Designing a nanobody against UPF0235 protein IPM54_15470

A negatively charged glutamate sits on a loop beside the strands that form this site on UPF0235 protein IPM54_15470, from Polyangiaceae. Every structure and outcome here is a computed prediction, not a laboratory measurement.

Target sequence, possibly a single domain: MSQPPNSLPGEWDRLEVSERAGAVRFSVHVRPRSSRSAIIGVRDGSLDVALTSPPAEGAANDELRKLLARAFEVTRRDVNIIVGLASRSKLIEINGITPALVRELLSKAKR

Starting nanobody: QVQLQESGGGLVQPGGSLRLSCAASGTSFRLHYMGWYRQAPGKERELVASISIDGDTDYAESVEGRFTISRDNVKNTLYLQMNSLKPEDTAMYYCRDFLYDSWGQGTQVTVSS

The predicted pose of the binder on its target:
Amino acid sequence: MSQPPNSLPGEWDRLEVSERAGAVRFSVHVRPRSSRSAIIGVRDGSLDVALTSPPAEGAANDELRKLLARAFEVTRRDVNIIVGLASRSKLIEINGITPALVRELLSKAKR
Amino acid sequence: QVQLQESGGGLVQPGGSLRLSCAASGTSFRLHYMGWYRQAPGKERELVASISIDGDTDYAESVEGRFTISRDNVKNTLYLQMNSLKPEDTAMYYCRDFLYDSWGQGTQVTVSS
């Protein structure tokens, strides 16, 4: 066997994730006006996401919460935008999840 | 983990200028979404300015047009240029990393004649 499973670094290991009081935080960079709503990858330690909405605050933020809630198997209430409500760069906090589970679920979601 | 160290505070006359610096170090050697806060005696700590990873800025109305937040990602240093200072700007100024929810120890700014 030339290589064990999981021995190669994954894209999702480059996501910079902090943990505080039963929640995780990570940064998101939003690509607005995309053809689909999707998690694209990791760029410079931030989660790179595509949204169909324009970059305007309300619709894009609702779409982002929905996308992340689905990907991380939590409710929208658990997904908080801590800063960057009006910016393409946002800081996200998700309650009830760990950094290890974040990376695990992102690995599954890449398909 | 990120460690933050502020500097550049001091005593200045009204109308004067100061430049605050916040050096970031630790296991992550890059700046994240960052902010400057201030706290006057007996008051709650308030956000003064913030800057995203991509350089988007936001300011409290009381300082807009007078203060400029900036970052140097090579030096991992956050700045606050403070112009047209008023006695109301007197406070302890703190730098914050929002990702790790880390704070510096603060640097005092005192604006008086």
């Amino acid at each position: 066997m030339s290589q064990p499973p999981n021995s190669l670094p994954g894209e999702w290991d480059r996501l910079e994730v902090s943990e505080r009081a039963g929640a995780v935080r990570f940064s998101v960079h939003v690509r607005p006006r995309s053809s689909r709503s999707a998690i694209i990858g990791v760029r410079d330690g931030s989660l790179d996401v595509a949204l169909t909405s324009p970059p305007a605050e309300g619709a894009a933020n609702d779409e982002l919460r929905k996308l992340l809630a689905r990907a991380f198997e939590v409710t929208r209430r658990d997904v908080n935008i801590i800063v960057g409500l009006a910016s393409r760069s946002k800081l996200i906090e998700i309650n009830g999840i760990t950094p290890a589970l974040v990376r695990e679920l992102l690995s599954k979601a890449k398909r | 983990q990120v460690q933050l160290q502020e500097s550049g505070g001091g005593l200045v006359q009204p109308g004067g200028s100061l430049r605050l610096s916040c050096a970031a170090s630790g296991t992550s050697f890059r700046l994240h979404y960052m902010g400057w806060y201030r706290q006057a005696p007996g008051k709650e700590r308030e956000l003064v300015a913030s800057i995203s990873i991509d350089g988007d800025t936001d300011y409290a109305e009381s300082v807009e047009g007078r203060f400029t937040i900036s970052r140097d990602n090579v030096k991992n240093t956050l700045y606050l240029q403070m112009n047209s200072l008023k006695p109301e700007d007197t406070a302890m100024y703190y730098c914050r990393d929002f990702l790790y929810d880390s704070w510096g120890q603060g640097t005092q700014v005192t604006v008086s004649s």

Numbering is sequential along each chain, not by antibody convention. The glutamate is target Glu16, which initially meets the binder's Ser28, Arg30 and His32 in CDR1 and Tyr100 in CDR3. Binder residues 52 to 58 belong to CDR2, and 96 to 101 to CDR3. Each variant is compared with the parent sequence, the best design so far.

Introduce R30Y, Y33R, I53N and Y100W, and predicted binding falls sharply. In the parent, Arg30 forms a salt bridge with target Glu16, Tyr100 hydrogen-bonds to it, Tyr33 rests on target Val83 and Gly84, and Ile53 only grazes the surface. The variant has no reliable pose, so its contacts cannot explain the loss.

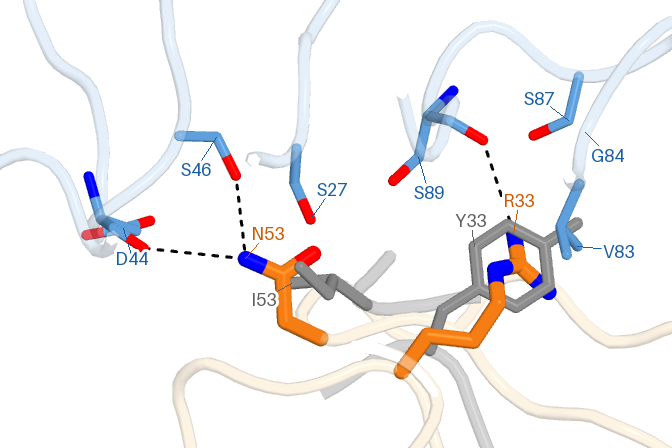
Y33R and I53N near target Ser27, Val83 and Ser89, with old side chains gray, new ones orange and target residues blue. The close-ups each come from a single predicted structure, whose polar contacts are dashed; some don't hold up in repeat predictions, and the text doesn't count them.

Together, R30Y, Y33S and R96W push predicted binding downward. Tyr30 gives up the salt bridge to target Glu16, and the small Ser33 touches target Val83 but not Gly84. Trp96 removes a positive charge near target Arg25 without making a steady contact. Any relief from repulsion seems outweighed by the losses.

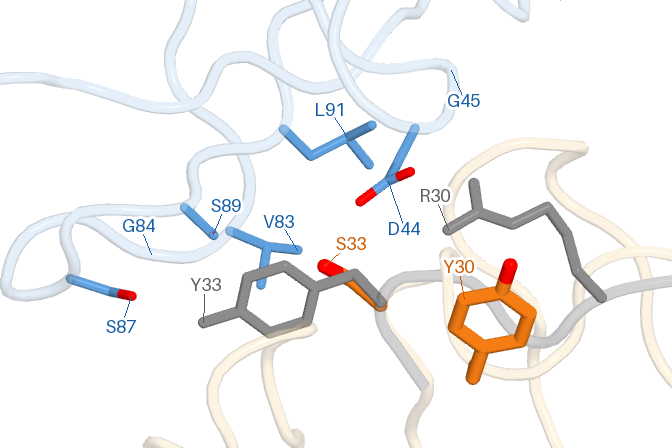
Y33S and R30Y near target Asp44, Val83 and Gly84.

Predicted binding by the R30N, H32Y, S52Q and R96W variant trails the parent's by a wide margin. It replaces two partners of target Glu16, the lightly engaged Ser52 and the arginine near target Arg25. No dependable pose emerges to show which matters.

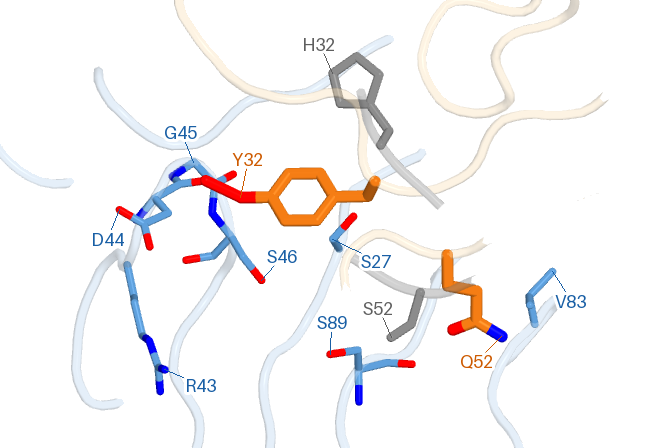
H32Y and S52Q near target Asp44, Gly45 and Ser89.

The D54Y, F98L, L99R and D101H variant is predicted to bind far worse. In the parent, Asp54 hydrogen-bonds to target His29 and Ser89, Phe98 covers target Val83, Leu99 packs against target Arg25 and Leu91, and Asp101 pairs with target Arg20. The new pose is uncertain, but adding positive charge and removing an acid plausibly suits those arginines poorly.

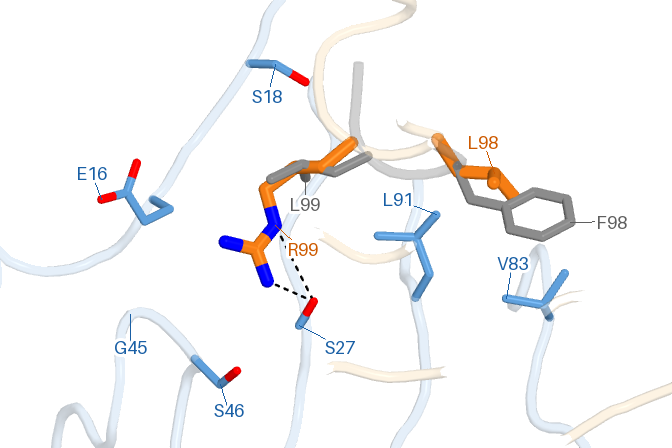
L99R and F98L near target Ser18, Val83 and Leu91.

After Y33M and D101S, the binder shows a large loss in predicted affinity. Met33 trades target Gly84 for Ser89, Lys90 and Leu91 while keeping Val83. Ser101 hydrogen-bonds to target Arg20 and Arg25 but cannot form a salt bridge. The missing charge is a likely cause, though it is not isolated.

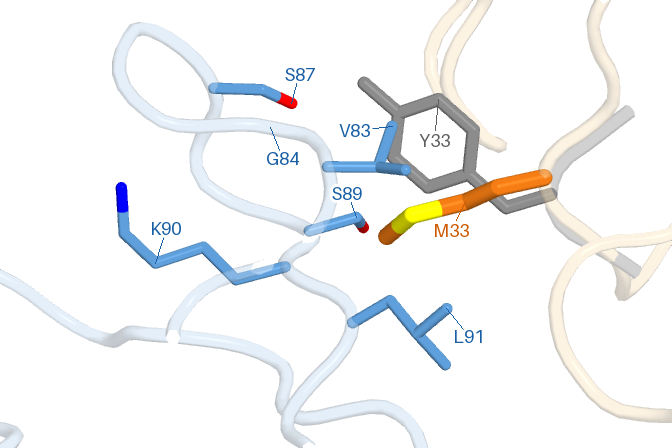
Y33M near target Val83, Ser89, Lys90 and Leu91.

For H32Y with S52D, the prediction is a decline in affinity. Tyr32 loses histidine's hydrogen bond to target Glu16 but reaches Gly45 and the Asp44 backbone. Asp52 hydrogen-bonds to target Ser87 and packs against Ser89. These added contacts do not explain the decline.

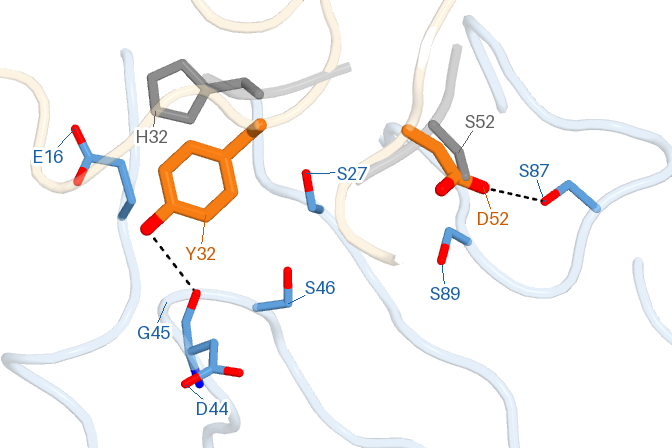
H32Y and S52D near target Glu16, Asp44 and Ser87.

Introduce D54Y, D56P and Y100D, and predicted binding weakens. Tyr54 shifts from target His29 and Ser89 toward Arg43, Asp44 and Ser46, while Pro56 drops the hydrogen bond to target Ser87. Asp100 loses the ring's packing on target Glu16 and Ser18, and binder Asp101 loses its salt bridge to target Arg20. Any of these losses could contribute.

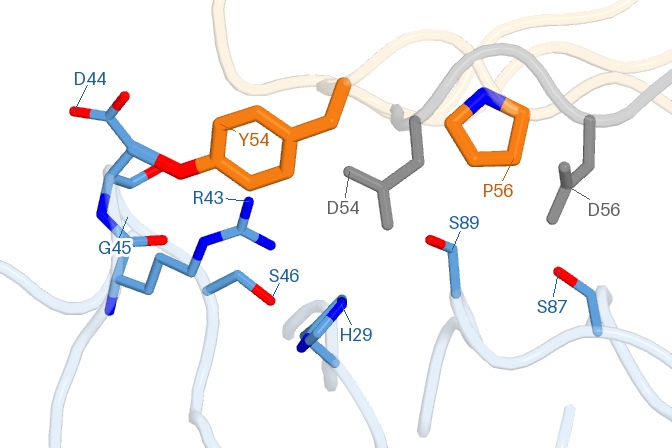
D54Y and D56P near target His29, Arg43 and Ser87.

Together, F29S, H32Y, I53A and Y100W push predicted binding upward, giving a new parent sequence. Tyr32 packs against target Glu16, Ser27 and Gly45. Trp100 loses tyrosine's hydrogen bond to target Glu16 but extends its packing to Val17. Ala53 is marginal, and Ser29 makes no steady contact. Broader aromatic coverage may help, although H32Y and Y100W both appeared in losing combinations.

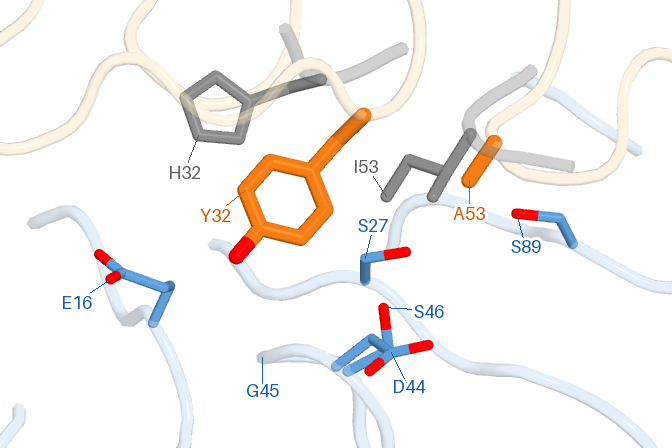
H32Y and I53A near target Glu16, Ser27 and Gly45.

Predicted binding by the S28T, R30T, R96K and F98I variant falls far short of the parent's. Thr28 loses the hydrogen bond to target Glu16, and Thr30 loses contact with target Asp44. Lys96 keeps a positive charge near target Arg25, while Ile98 retains the backbone bond to Arg25 and packs on Val83 and Leu91. CDR1's loosened hold on the acidic loops is a plausible cause.

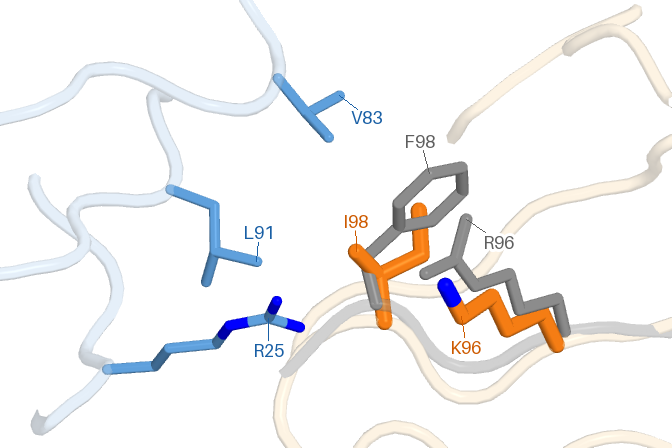
F98I and R96K near target Arg25, Val83 and Leu91.

The F98V and L99E variant is judged much worse in predicted binding, and its pose is unreliable. Valine shrinks the side chain over target Val83. Glutamate puts a charge where leucine lay against target Arg25, Phe26 and Leu91, and burying it there would probably be costly.

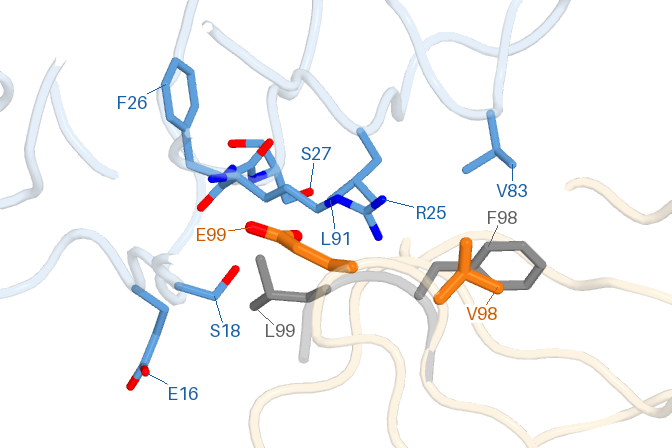
L99E and F98V, laid onto the parent's pose, near target Arg25, Phe26 and Leu91.

After S52A, A53G, D54G and F98L, predicted affinity is about level with the parent sequence, which stays. The trimmed CDR2 loses hydrogen bonds to target His29 and Ser87, while Leu98 preserves phenylalanine's contacts with target Arg25 and Val83. Binder Arg30 regains its salt bridge to target Glu16. Either those CDR2 bonds matter little or gains elsewhere offset them.

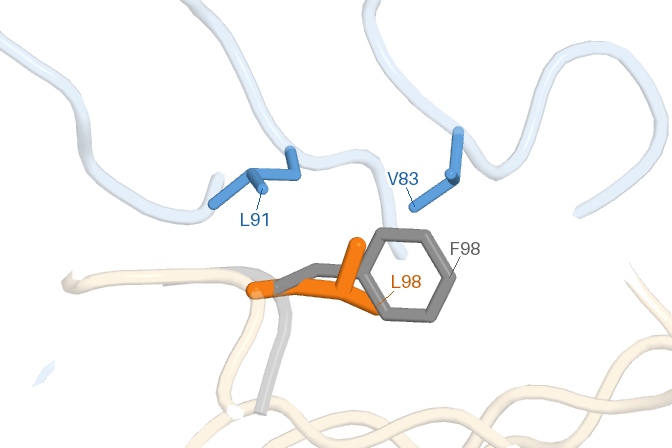
F98L near target Val83 and Leu91.

For S52Y with L99V, the prediction is a steep decline in affinity. Tyr52 exchanges a hydrogen bond to target Ser87 for packing on Val83, Gly84 and Ser87. Val99 keeps the backbone bond to target Ser18 and touches Leu91, but no longer reaches Arg25 or Phe26. Valine may be too short here.

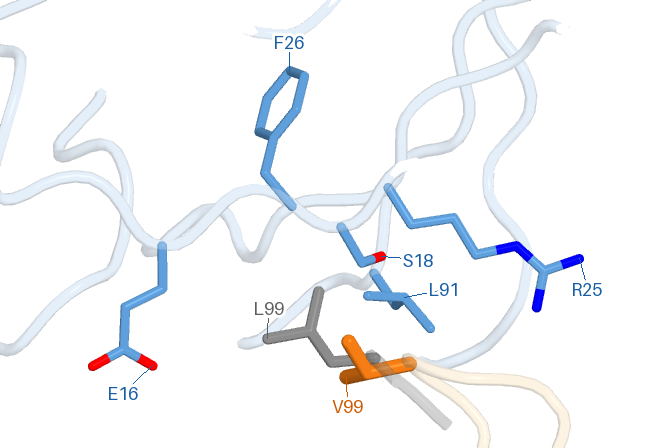
L99V near target Arg25, Phe26 and Leu91.

Introduce D56E and L99F, and predicted binding drops. Glu56 meets target Ser87 as aspartate did. Phe99 leaves target Arg25 and Leu91 for Glu16, Val17 and Ser18, keeping Phe26, and binder Trp100 loses contact with target Val17. The position seems to need leucine's shape as well as its hydrophobicity.

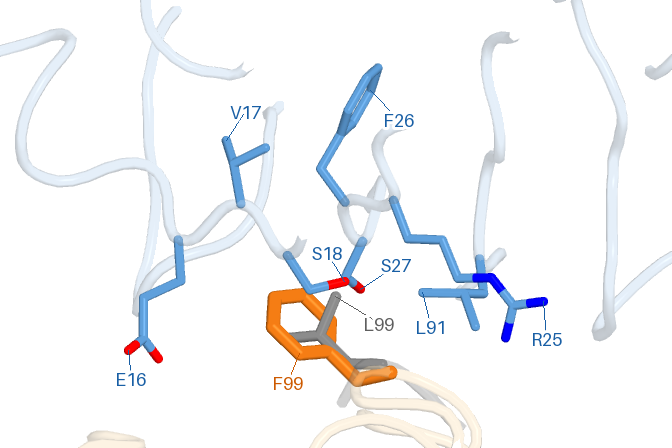
L99F near target Val17, Phe26 and Leu91.

Together, Y33Q and F98W push predicted binding upward, and both carry forward. Gln33 leaves target Gly84, hydrogen-bonds to Ser27 and Ser89, and packs on Val83 and Leu91. Trp98 keeps the backbone bond to target Arg25 and covers Leu91 as well as Val83. An amide suits the serine hydroxyls and a larger ring suits the hydrophobic patch, but their contributions cannot be separated.

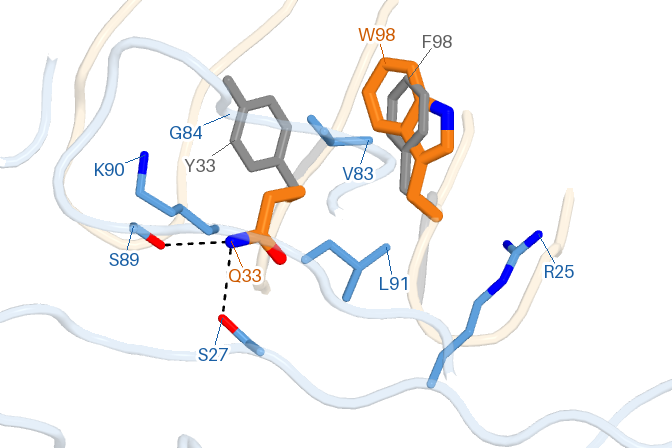
Y33Q and F98W near target Ser27, Val83, Ser89 and Leu91.

Predicted binding by the S52L, D54N and D58K variant surpasses the parent's, making it the new parent sequence. Asn54 swaps a hydrogen bond to target His29 for one from its backbone to Ser89. Leu52 only brushes the target, and position 58 has no steady contact before or after. Binder Ser29 gains hydrogen bonds to target Glu16, so the benefit may be indirect.

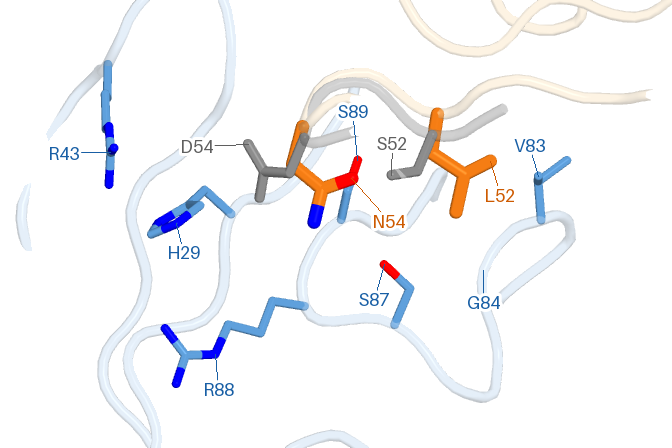
D54N and S52L near target His29, Ser87 and Ser89.

The S28G, S29V, Q33Y and W100Y variant is judged about equivalent in predicted binding, so the parent sequence stays. Gly28 and Val29 give up hydrogen bonds to target Glu16, while Tyr100 supplies one and leaves Val17. Tyr33 keeps the bond to target Ser27 and exchanges the one to Ser89 for the Lys90 backbone. Gains and losses may cancel.

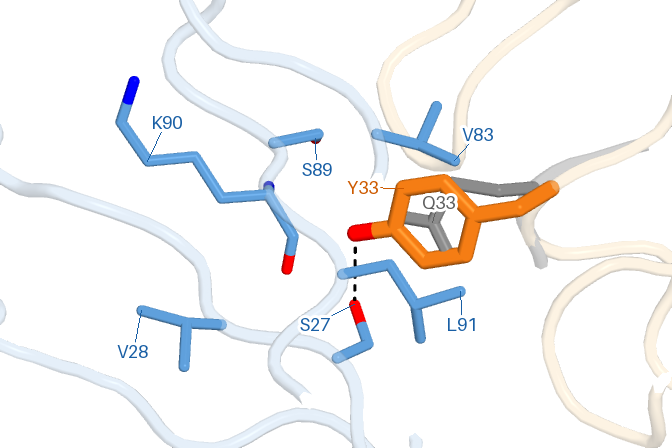
Q33Y near target Ser27, Val83, Ser89 and Lys90.

The best design carries F29S, H32Y, Y33Q, S52L, I53A, D54N, D58K, F98W and Y100W. It has a confidently modelled interface and is predicted to bind far better than the start.

Final sequence: QVQLQESGGGLVQPGGSLRLSCAASGTSSRLYQMGWYRQAPGKERELVASILANGDTKYAESVEGRFTISRDNVKNTLYLQMNSLKPEDTAMYYCRDWLWDSWGQGTQVTVSS

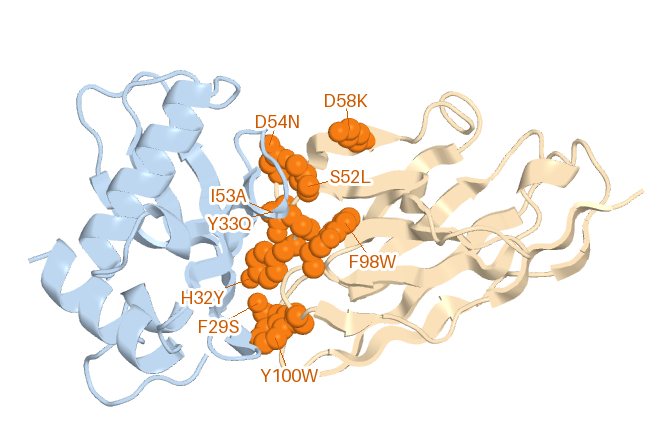
The final complex, with the target pale blue, the binder pale orange and side chains that differ from the start as orange spheres.

The predictions favor a CDR3 that bonds through its backbone to target Ser18 and Arg25 and covers the hydrophobic patch at Val83 and Leu91. On the binder, that means tryptophan at 98, though phenylalanine and leucine appear workable, leucine at 99, an aromatic ring at 100, and aspartate at 101 facing target Arg20 and Arg25. In CDR1, they favor hydrogen-bond donors around target Glu16, including Tyr32, with Arg30 beside target Asp44 and glutamine or tyrosine at 33 reaching target Ser27. CDR2 appears more tolerant, with Asn54 and Asp56 meeting target Ser89 and Ser87.

The predictions argue against charged, shorter or aromatic replacements for Leu99, and against removing Arg30 or Asp101. Variants replacing Arg96 also fare worse, despite its proximity to target Arg25. Because every substitution was tested alongside others, these preferences remain inferences from combinations.